# Fitting a nanobody around a loop phenylalanine of an FtsK-like protein

The most distinctive residue at this site is a phenylalanine on a loop of the target, an FtsK-like protein from Microbacteriaceae. Every structure and effect described here is computed by a predictive model, not measured.

Target sequence: MRGLWGRSRRERDDTPGHSRTRPEHDVDTALIIEAARHVVTTRVATQASLARHLFVAPIMADELLARLEHCEVVGPATPGPSRRVLATSAELPGIIAEFERREETGD

Starting nanobody: QVQLVESGGGLVQAGGSLRLSCAASGFIVSDANMAWYRQAPGKEREWVAAIFWSGGFKKYADSVKGRFTISRDNAKNTVYLQMNSLKPEDTAVYYCYVELSTVYWGQGTQVTVSA

Co-folded model of the target and the binder:
């Protein structure tokens, strides 16, 4: 299975260090997909925009941005509020399909 | 002119059901993410549920999951909130919400749940 995700898959899934300590599992795959769709179609990748448009708390918007960074949909955090949007509209269907595939297989 | 008009509120006993409607004009409801918020006396307005323009993805606040269902009827340009298993804690003014170029709120509809 190849794509943007596959290019750097090994490091994220097997990171041994600081584990997730949240009392719940991570965000819903459907919500990550909606976040990707939002940033790619609007070219706006900020905490405020995601929180407003996806109806999530600011901390969840930060988590979504971190997930989108991991998948190279957006760039790293900057001193300003906005991250670069790296993915294009042409790539969006493939990105969505990869999120859905991982959900099904549990990868 | 964008307008949101809520209806369907009222007084209901705990355990009962109500269906709220938000009739929209000035835009097509399937082109926007739409939501319901509520505000109880002495509290801040809080988000309740949302329906997303693409494919009907829906989100709910934890306090209403399993009891409330958001839906829409594109032919009537209307968004609904079906509220089941109502509790006194659900007593509030319920507002329909959309963000387009700016934020629009309806005038609200009162829901009162008696013990």
């Amino acid at each position: 299975m190849r794509g943007l995700w596959g290019r750097s898959r090994r490091e994220r899934d097997d990171t041994p260090g600081h584990s997730r300590t949240r009392p719940e599992h991570d965000v819903d795959t459907a919500l990550i997909i909606e976040a990707a769709r939002h940033v790619v179609t609007t070219r706006v990748a900020t905490q405020a925009s995601l929180a407003r448009h996806l109806f999530v708390a600011p901390i969840m918007a930060d988590e979504l941005l971190a997930r989108l960074e991991h998948c190279e949909v957006v760039g790293p955090a900057t001193p300003g509020p906005s991250r670069r949007v790296l993915a294009t509209s042409a790539e969006l269907p493939g990105i969505i399909a990869e999120f859905e595939r991982r959900e099904e297989t549990g990868d | 002119q964008v307008q949101l008009v809520e209806s369907g509120g009222g007084l209901v006993q705990a355990g009962g059901s109500l269906r709220l409607s938000c009739a929209a004009s000035g835009f097509i409801v399937s082109d926007a993410n739409m939501a319901w918020y509520r505000q109880a006396p002495g509290k801040e307005r809080e988000w309740v549920a949302a329906i997303f323009w693409s494919g009907g993805f829906k989100k709910y606040a934890d306090s209403v999951k399993g009891r409330f269902t958001i839906s829409r009827d594109n032919a009537k340009n209307t968004v609904y909130l079906q509220m089941n298993s109502l509790k006194p804690e659900d007593t509030a003014v319920y507002y329909c919400y959309v963000e387009l170029s700016t934020v629009y709120w309806g005038q609200g509809t009162q829901v009162t749940v008696s013990a």

Numbering runs sequentially along each chain, with no antibody scheme. That phenylalanine is target F55, surrounded by binder N33, A35, W47, A50, F52, K59 and Y97. Each round mutates the template, meaning the best binder so far.

## The F55 pocket and its rim

Round 1 makes N33H in CDR1 and K59F in CDR2. Both original residues touch target F55, and N33 also hydrogen-bonds to the backbone of target H53. This binder should bind less avidly than the template. The model cannot place it reliably, so its contacts are unknown, but two added rings may crowd the pocket.

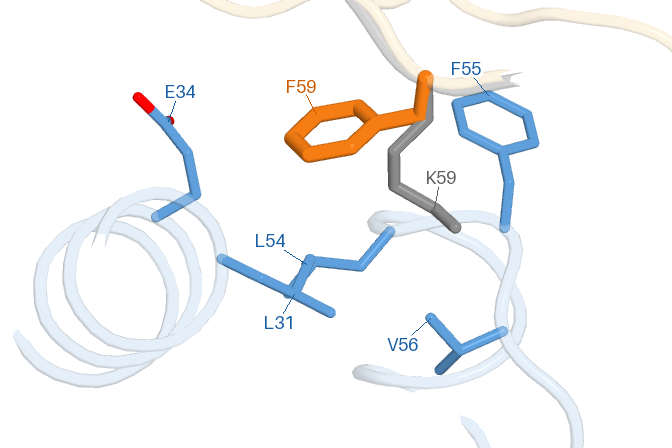
K59F overlaid on the template pose near target L31 and F55, with the old side chain gray, the new one orange and target residues blue. These views use one predicted model apiece and draw its polar contacts as dashes; the description keeps to bonds found in a majority of the models.

Round 2 pairs A50S with F52L in CDR2. Both positions line the pocket, and F52 also meets target E34 and L54. Per the model, binding moves downward. No dependable pose emerges, though a more polar lining and a missing ring could each suit target F55 poorly.

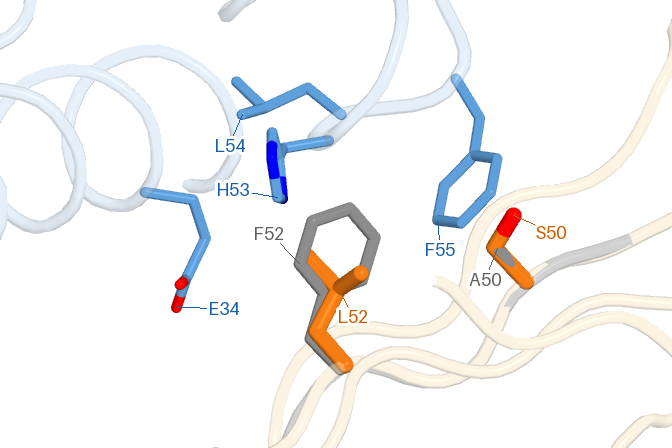
F52L and A50S overlaid on the template pose, beside target E34, L54 and F55.

Round 3 combines F52Y in the pocket with E99S in CDR3, where E99 forms a salt bridge with target R52. The short version: likely worse binding. With the geometry uncertain, either the added ring hydroxyl or the lost charge could be responsible.

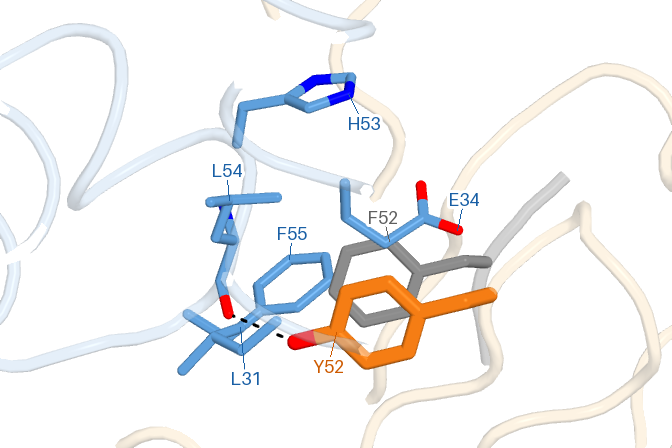
F52Y near target E34, L54 and F55.

Round 4 brings S54L, K59R and Y97L. In CDR2, S54 hydrogen-bonds to target E34 and R37, while K59 and CDR3's Y97 flank target F55. This form is predicted to grip less tightly. Its placement is unresolved, but losing an aromatic pocket wall is one plausible cost.

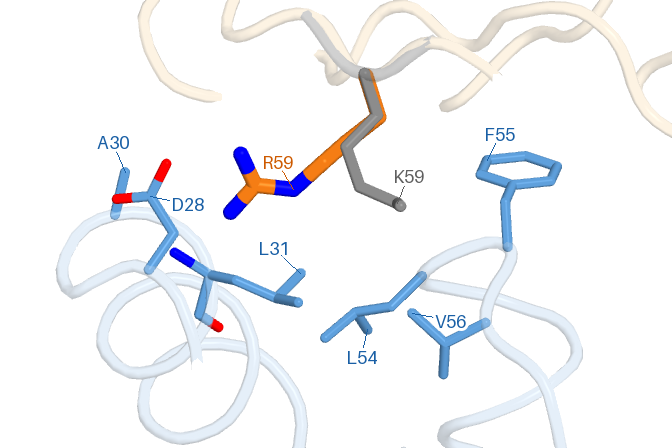
K59R superimposed on the template pose near target L31, F55 and V56.

Round 5 tries F52N and S54Q, changing two residues that contact target E34. If you make these mutations, predicted binding goes down. There is no trustworthy pose to inspect, although a small polar amide seems a poor substitute for a ring against target L54 and F55.

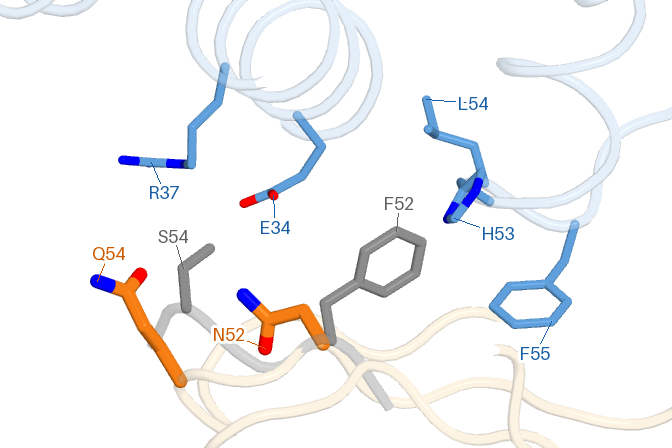
F52N and S54Q laid over the template pose, with target E34, R37 and F55.

Round 6 puts N33W and A35W into CDR1, replacing two small neighbors of target F55. The variant should bind less avidly than the template. The model finds no convincing fit, perhaps because two indoles fill space that the target's ring needs.

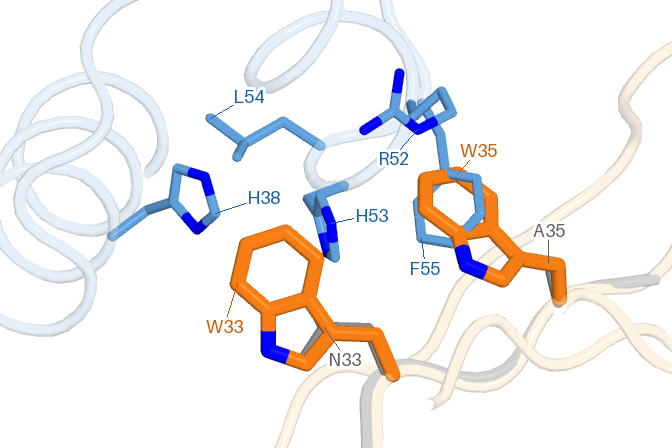
N33W and A35W overlaid on the template pose around target H53 and F55.

## CDR2 and the target helix

Round 7 makes W53D and K59V. Binder W53 rests against target R37, and K59 against target F55. Modelled binding moves downward. Aspartate could in principle pair with arginine, but no reliable structure supports that here, and both replacements offer less surface for contact.

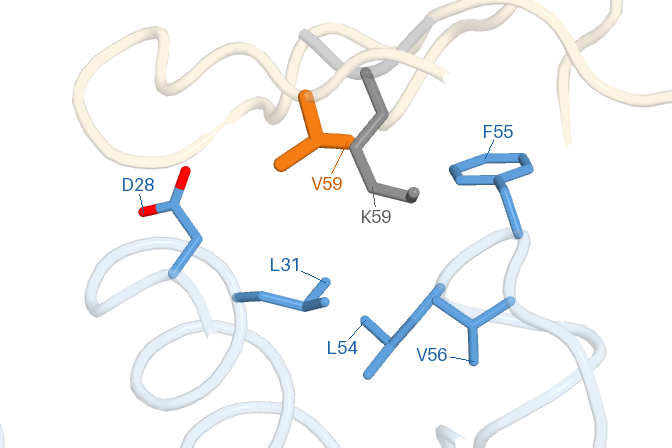
K59V beside target L31, F55 and V56.

Round 8 combines F52L in the pocket with F57R. Binder F57 lies across A30, L31 and E34 of the target helix. In short, binding is likely worse. The arrangement is unclear, but removing two rings plausibly weakens coverage of this largely nonpolar stretch.

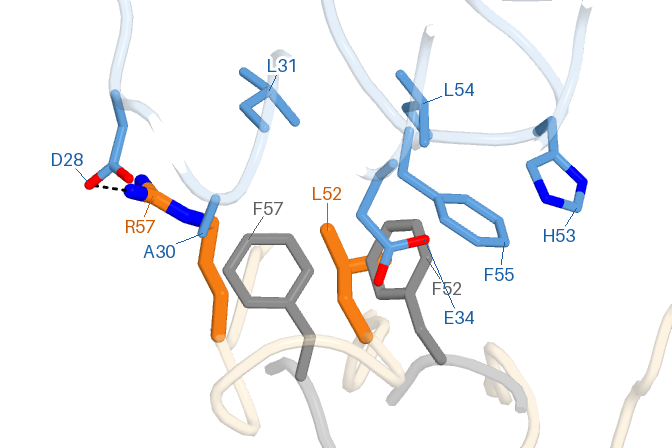
F52L and F57R with target A30, L31, E34 and F55.

Round 9 pairs S54G with F57Y, changing the serine bonded to target E34 and R37 and the ring on the helix. This form is predicted to grip more tightly, and it becomes the template. G54 makes no lasting contact. Y57 keeps the helix contacts and also reaches target D28, forming a hydrogen bond. A hydroxyl suits that acidic neighbor and may explain the gain, though glycine could also help the loop turn.

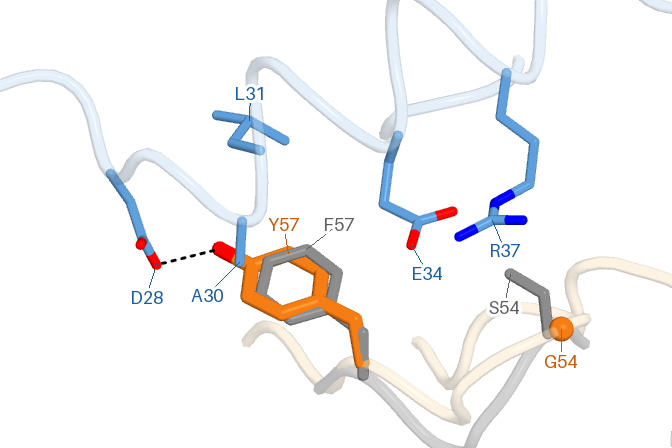
F57Y and S54G with target D28, A30, L31, E34 and R37.

Round 10 makes F52Y and K59G. Both old side chains touch target F55, and in this template K59 also hydrogen-bonds to its backbone. Make these changes and expected binding goes down sharply. No pose is dependable, but glycine cannot replace lysine's reach, and the pocket may have no room for a hydroxyl at binder position 52.

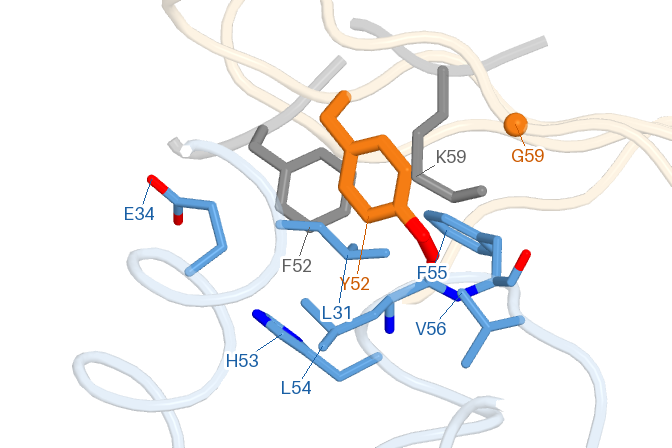
F52Y and K59G near target E34, L54, F55 and V56.

## CDR3 and the pocket walls

Round 11 introduces D31T in CDR1 with E99Y and T102G in CDR3. Only E99 has steady partners, pairing with target R52 and touching target H53. The new binder should bind more avidly, so all three mutations carry forward.

Y99 gives up the salt bridge and lies against target R52 and H53, while T31 and G102 still lack steady contacts. Elsewhere, binder N33 regains contact with target F55 and framework Y37 loses it. Binder Y57 stops pressing against target D28 but keeps the hydrogen bond. An aromatic ring suits the flat faces of arginine and histidine, making Y99 a plausible contributor, although the other mutations could act through loop shape.

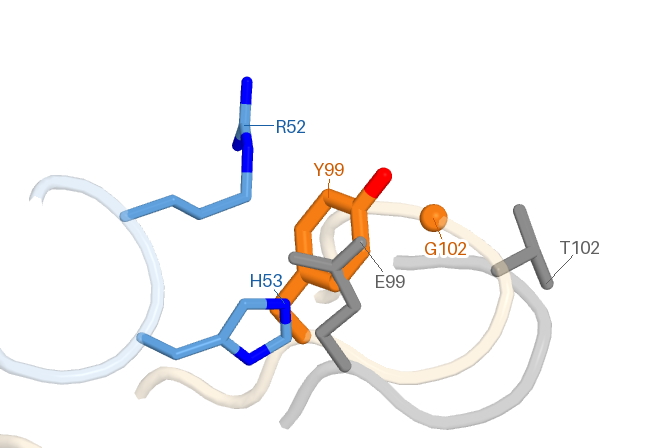
E99Y and T102G with target R52 and H53.

Round 12 tries N33M and K59F. The original side chains bond to the target backbone at H53 and F55 respectively, and K59 now touches target L31 too. Per the model, binding moves steeply downward. The variant cannot be positioned with confidence, but neither new side chain can reproduce those hydrogen bonds, which probably matters.

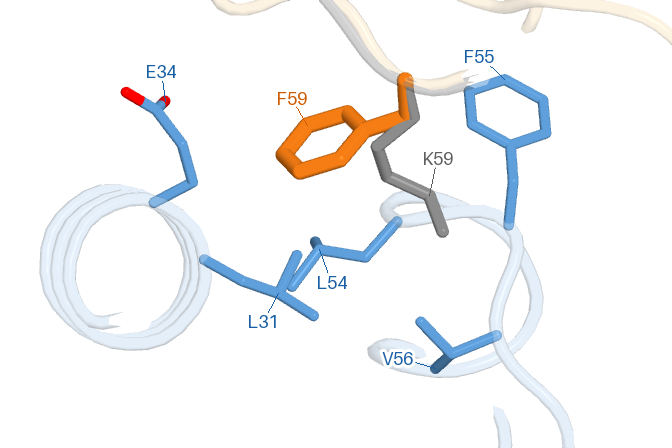
K59F placed on the template pose beside target L31, F55 and V56.

Round 13 combines F52N in the pocket with Y57L, replacing the tyrosine that covers the target helix and bonds to target D28. The short version: likely much worse binding. New contacts cannot be assigned, though losing both rings and the hydroxyl is a reasonable explanation.

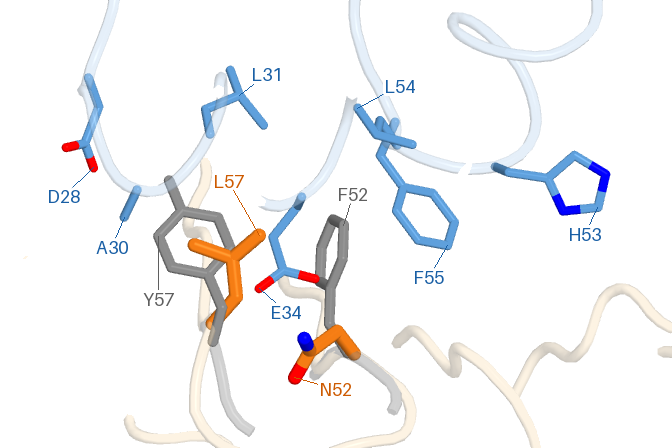
Y57L and F52N overlaid on the template pose near target D28, L31, E34 and F55.

Round 14 makes Y57A and Y97T, changing one tyrosine on the target helix and another against target F55. This form is expected to grip far less tightly. Its pose is uncertain, but such short side chains would presumably leave gaps at both patches.

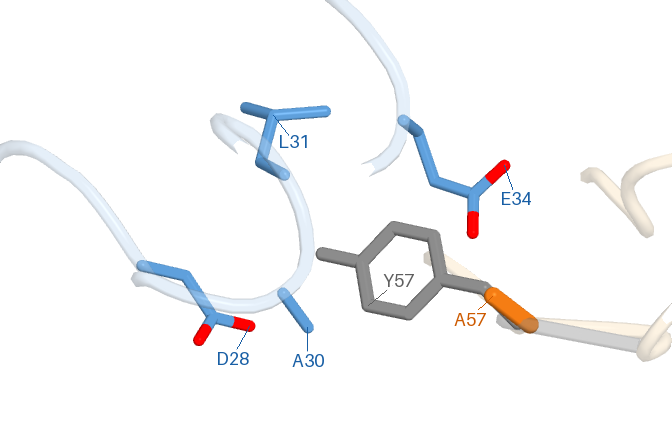
Y57A laid over the template pose, facing target D28, A30, L31 and E34.

Round 15 brings F52L, Y57E and K59S, at CDR2 positions that together span the target from D28 across the helix to F55. With these mutations, computed binding drops a long way. The model settles on no clear arrangement. Besides the lost contact surface, a glutamate near target D28 and E34 may be repelled.

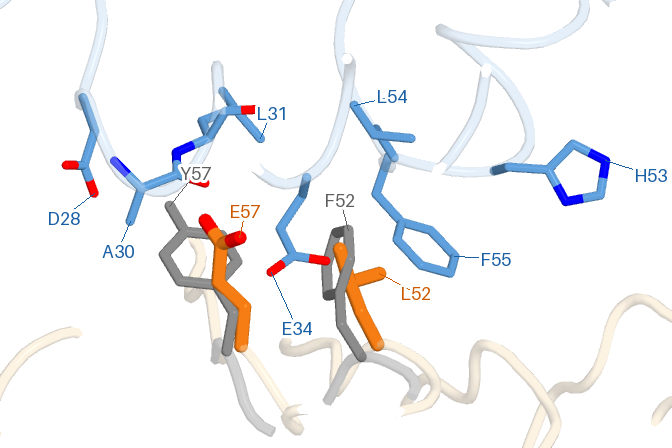
F52L and Y57E superimposed on the template pose, with target D28, E34 and F55.

Round 16 makes K59A, Y97I and Y99I. The first two positions contact target F55, and the third meets target R52 and H53. This binder should bind far less avidly than the template. No firm pose shows why, but branched isoleucines may imitate flat rings poorly, and alanine cannot supply lysine's hydrogen bond.

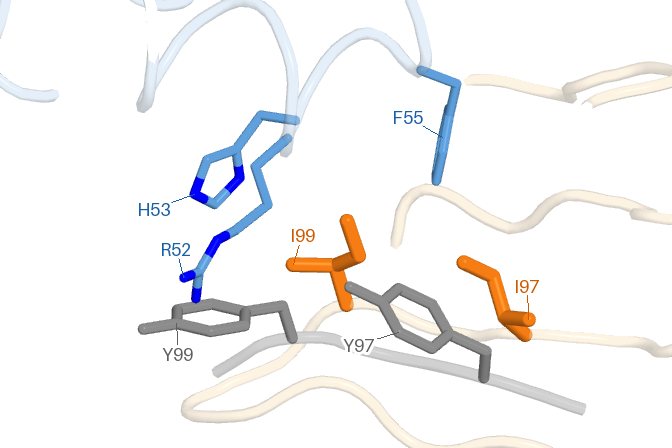
Y99I and Y97I beside target R52, H53 and F55.

## From the CDR2 tip into the pocket

Round 17 pairs W53G with S101G. Binder W53 leans on target R37 and, since round 9, target T41, while S101 in CDR3 has no regular partner. Per the model, binding moves upward, and this becomes the template. Neither glycine holds a target contact, but binder Y37 meets target F55 again. The contacts do not readily explain the gain, though more flexible loops might let the pocket seat better.

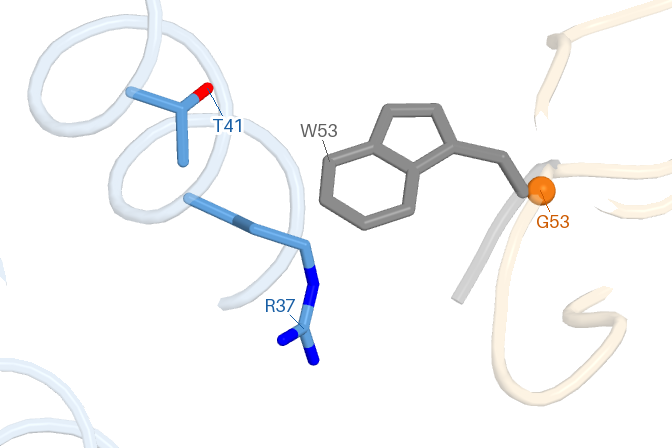
W53G near target R37 and T41.

Round 18 makes G53W and Y57F, restoring two starting residues. G53 has no steady partner, whereas Y57 covers the helix and bonds to target D28. In short, binding is likely much worse. W53 again touches target R37 and T41, and F57 contacts target D28, A30, L31 and E34 without the hydrogen bond. That suggests the hydroxyl matters, the bulky tip is a burden, or both.

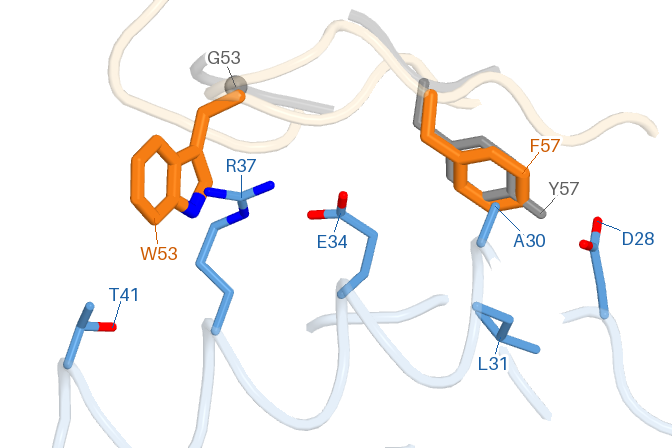
Y57F and G53W with target D28, L31, E34, R37 and T41.

Round 19 combines N33D, A35S and F52L, all at positions bordering target F55. This form is predicted to grip far less tightly, so the template stays. Its contacts cannot be read reliably. A more polar pocket with one ring fewer probably suits phenylalanine badly, and aspartate lacks the amide donor that N33 may offer the target backbone.

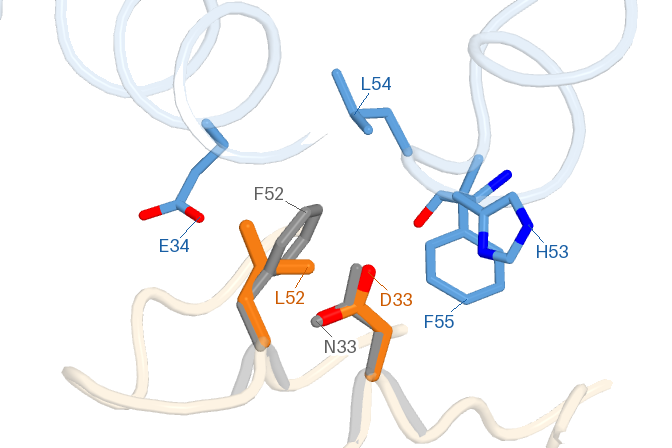
F52L and N33D overlaid on the template pose near target H53, L54 and F55.

## What this target wants

The best design is the round 17 template, carrying D31T, W53G, S54G, F57Y, E99Y, S101G and T102G. It is predicted to bind far better than the starting nanobody, with moderate confidence in the modelled interface.

Final sequence: QVQLVESGGGLVQAGGSLRLSCAASGFIVSTANMAWYRQAPGKEREWVAAIFGGGGYKKYADSVKGRFTISRDNAKNTVYLQMNSLKPEDTAVYYCYVYLGGVYWGQGTQVTVSA

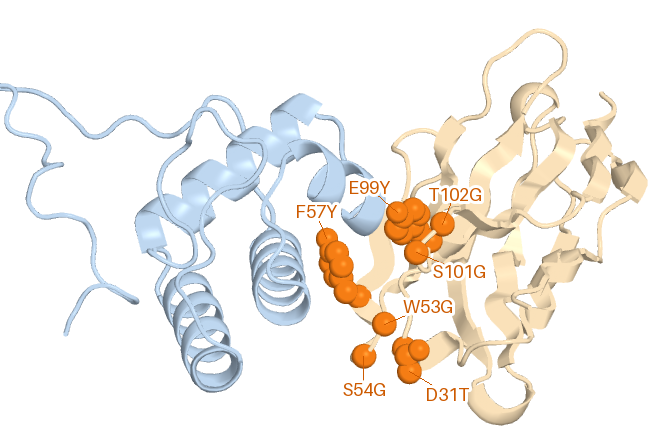
The whole final complex, with the target pale blue, the binder pale orange and side chains that differ from the start as orange spheres.

The predictions favor a pocket for target F55 built from small binder residues, A35 and A50, and aromatic walls, Y37, W47, F52 and Y97. At its rim, they favor side chains that hydrogen-bond to the target backbone: N33 to target H53, and K59 to target F55.

Beyond the pocket, the favored binder has two tyrosines. Y57 covers target A30, L31 and E34 while bonding to target D28, and Y99 lies against target R52 and H53. Glycines at binder positions 53, 54, 101 and 102 accompany the gains, and neither contact with target R37 nor a salt bridge to target R52 appears essential.

The predictions disfavor designs that crowd the pocket or make it more polar, replace binder N33, F52 or K59, or remove the rings at binder positions 57 and 97. Every round changes several residues together, so these preferences are firmer for the combinations than for any single mutation.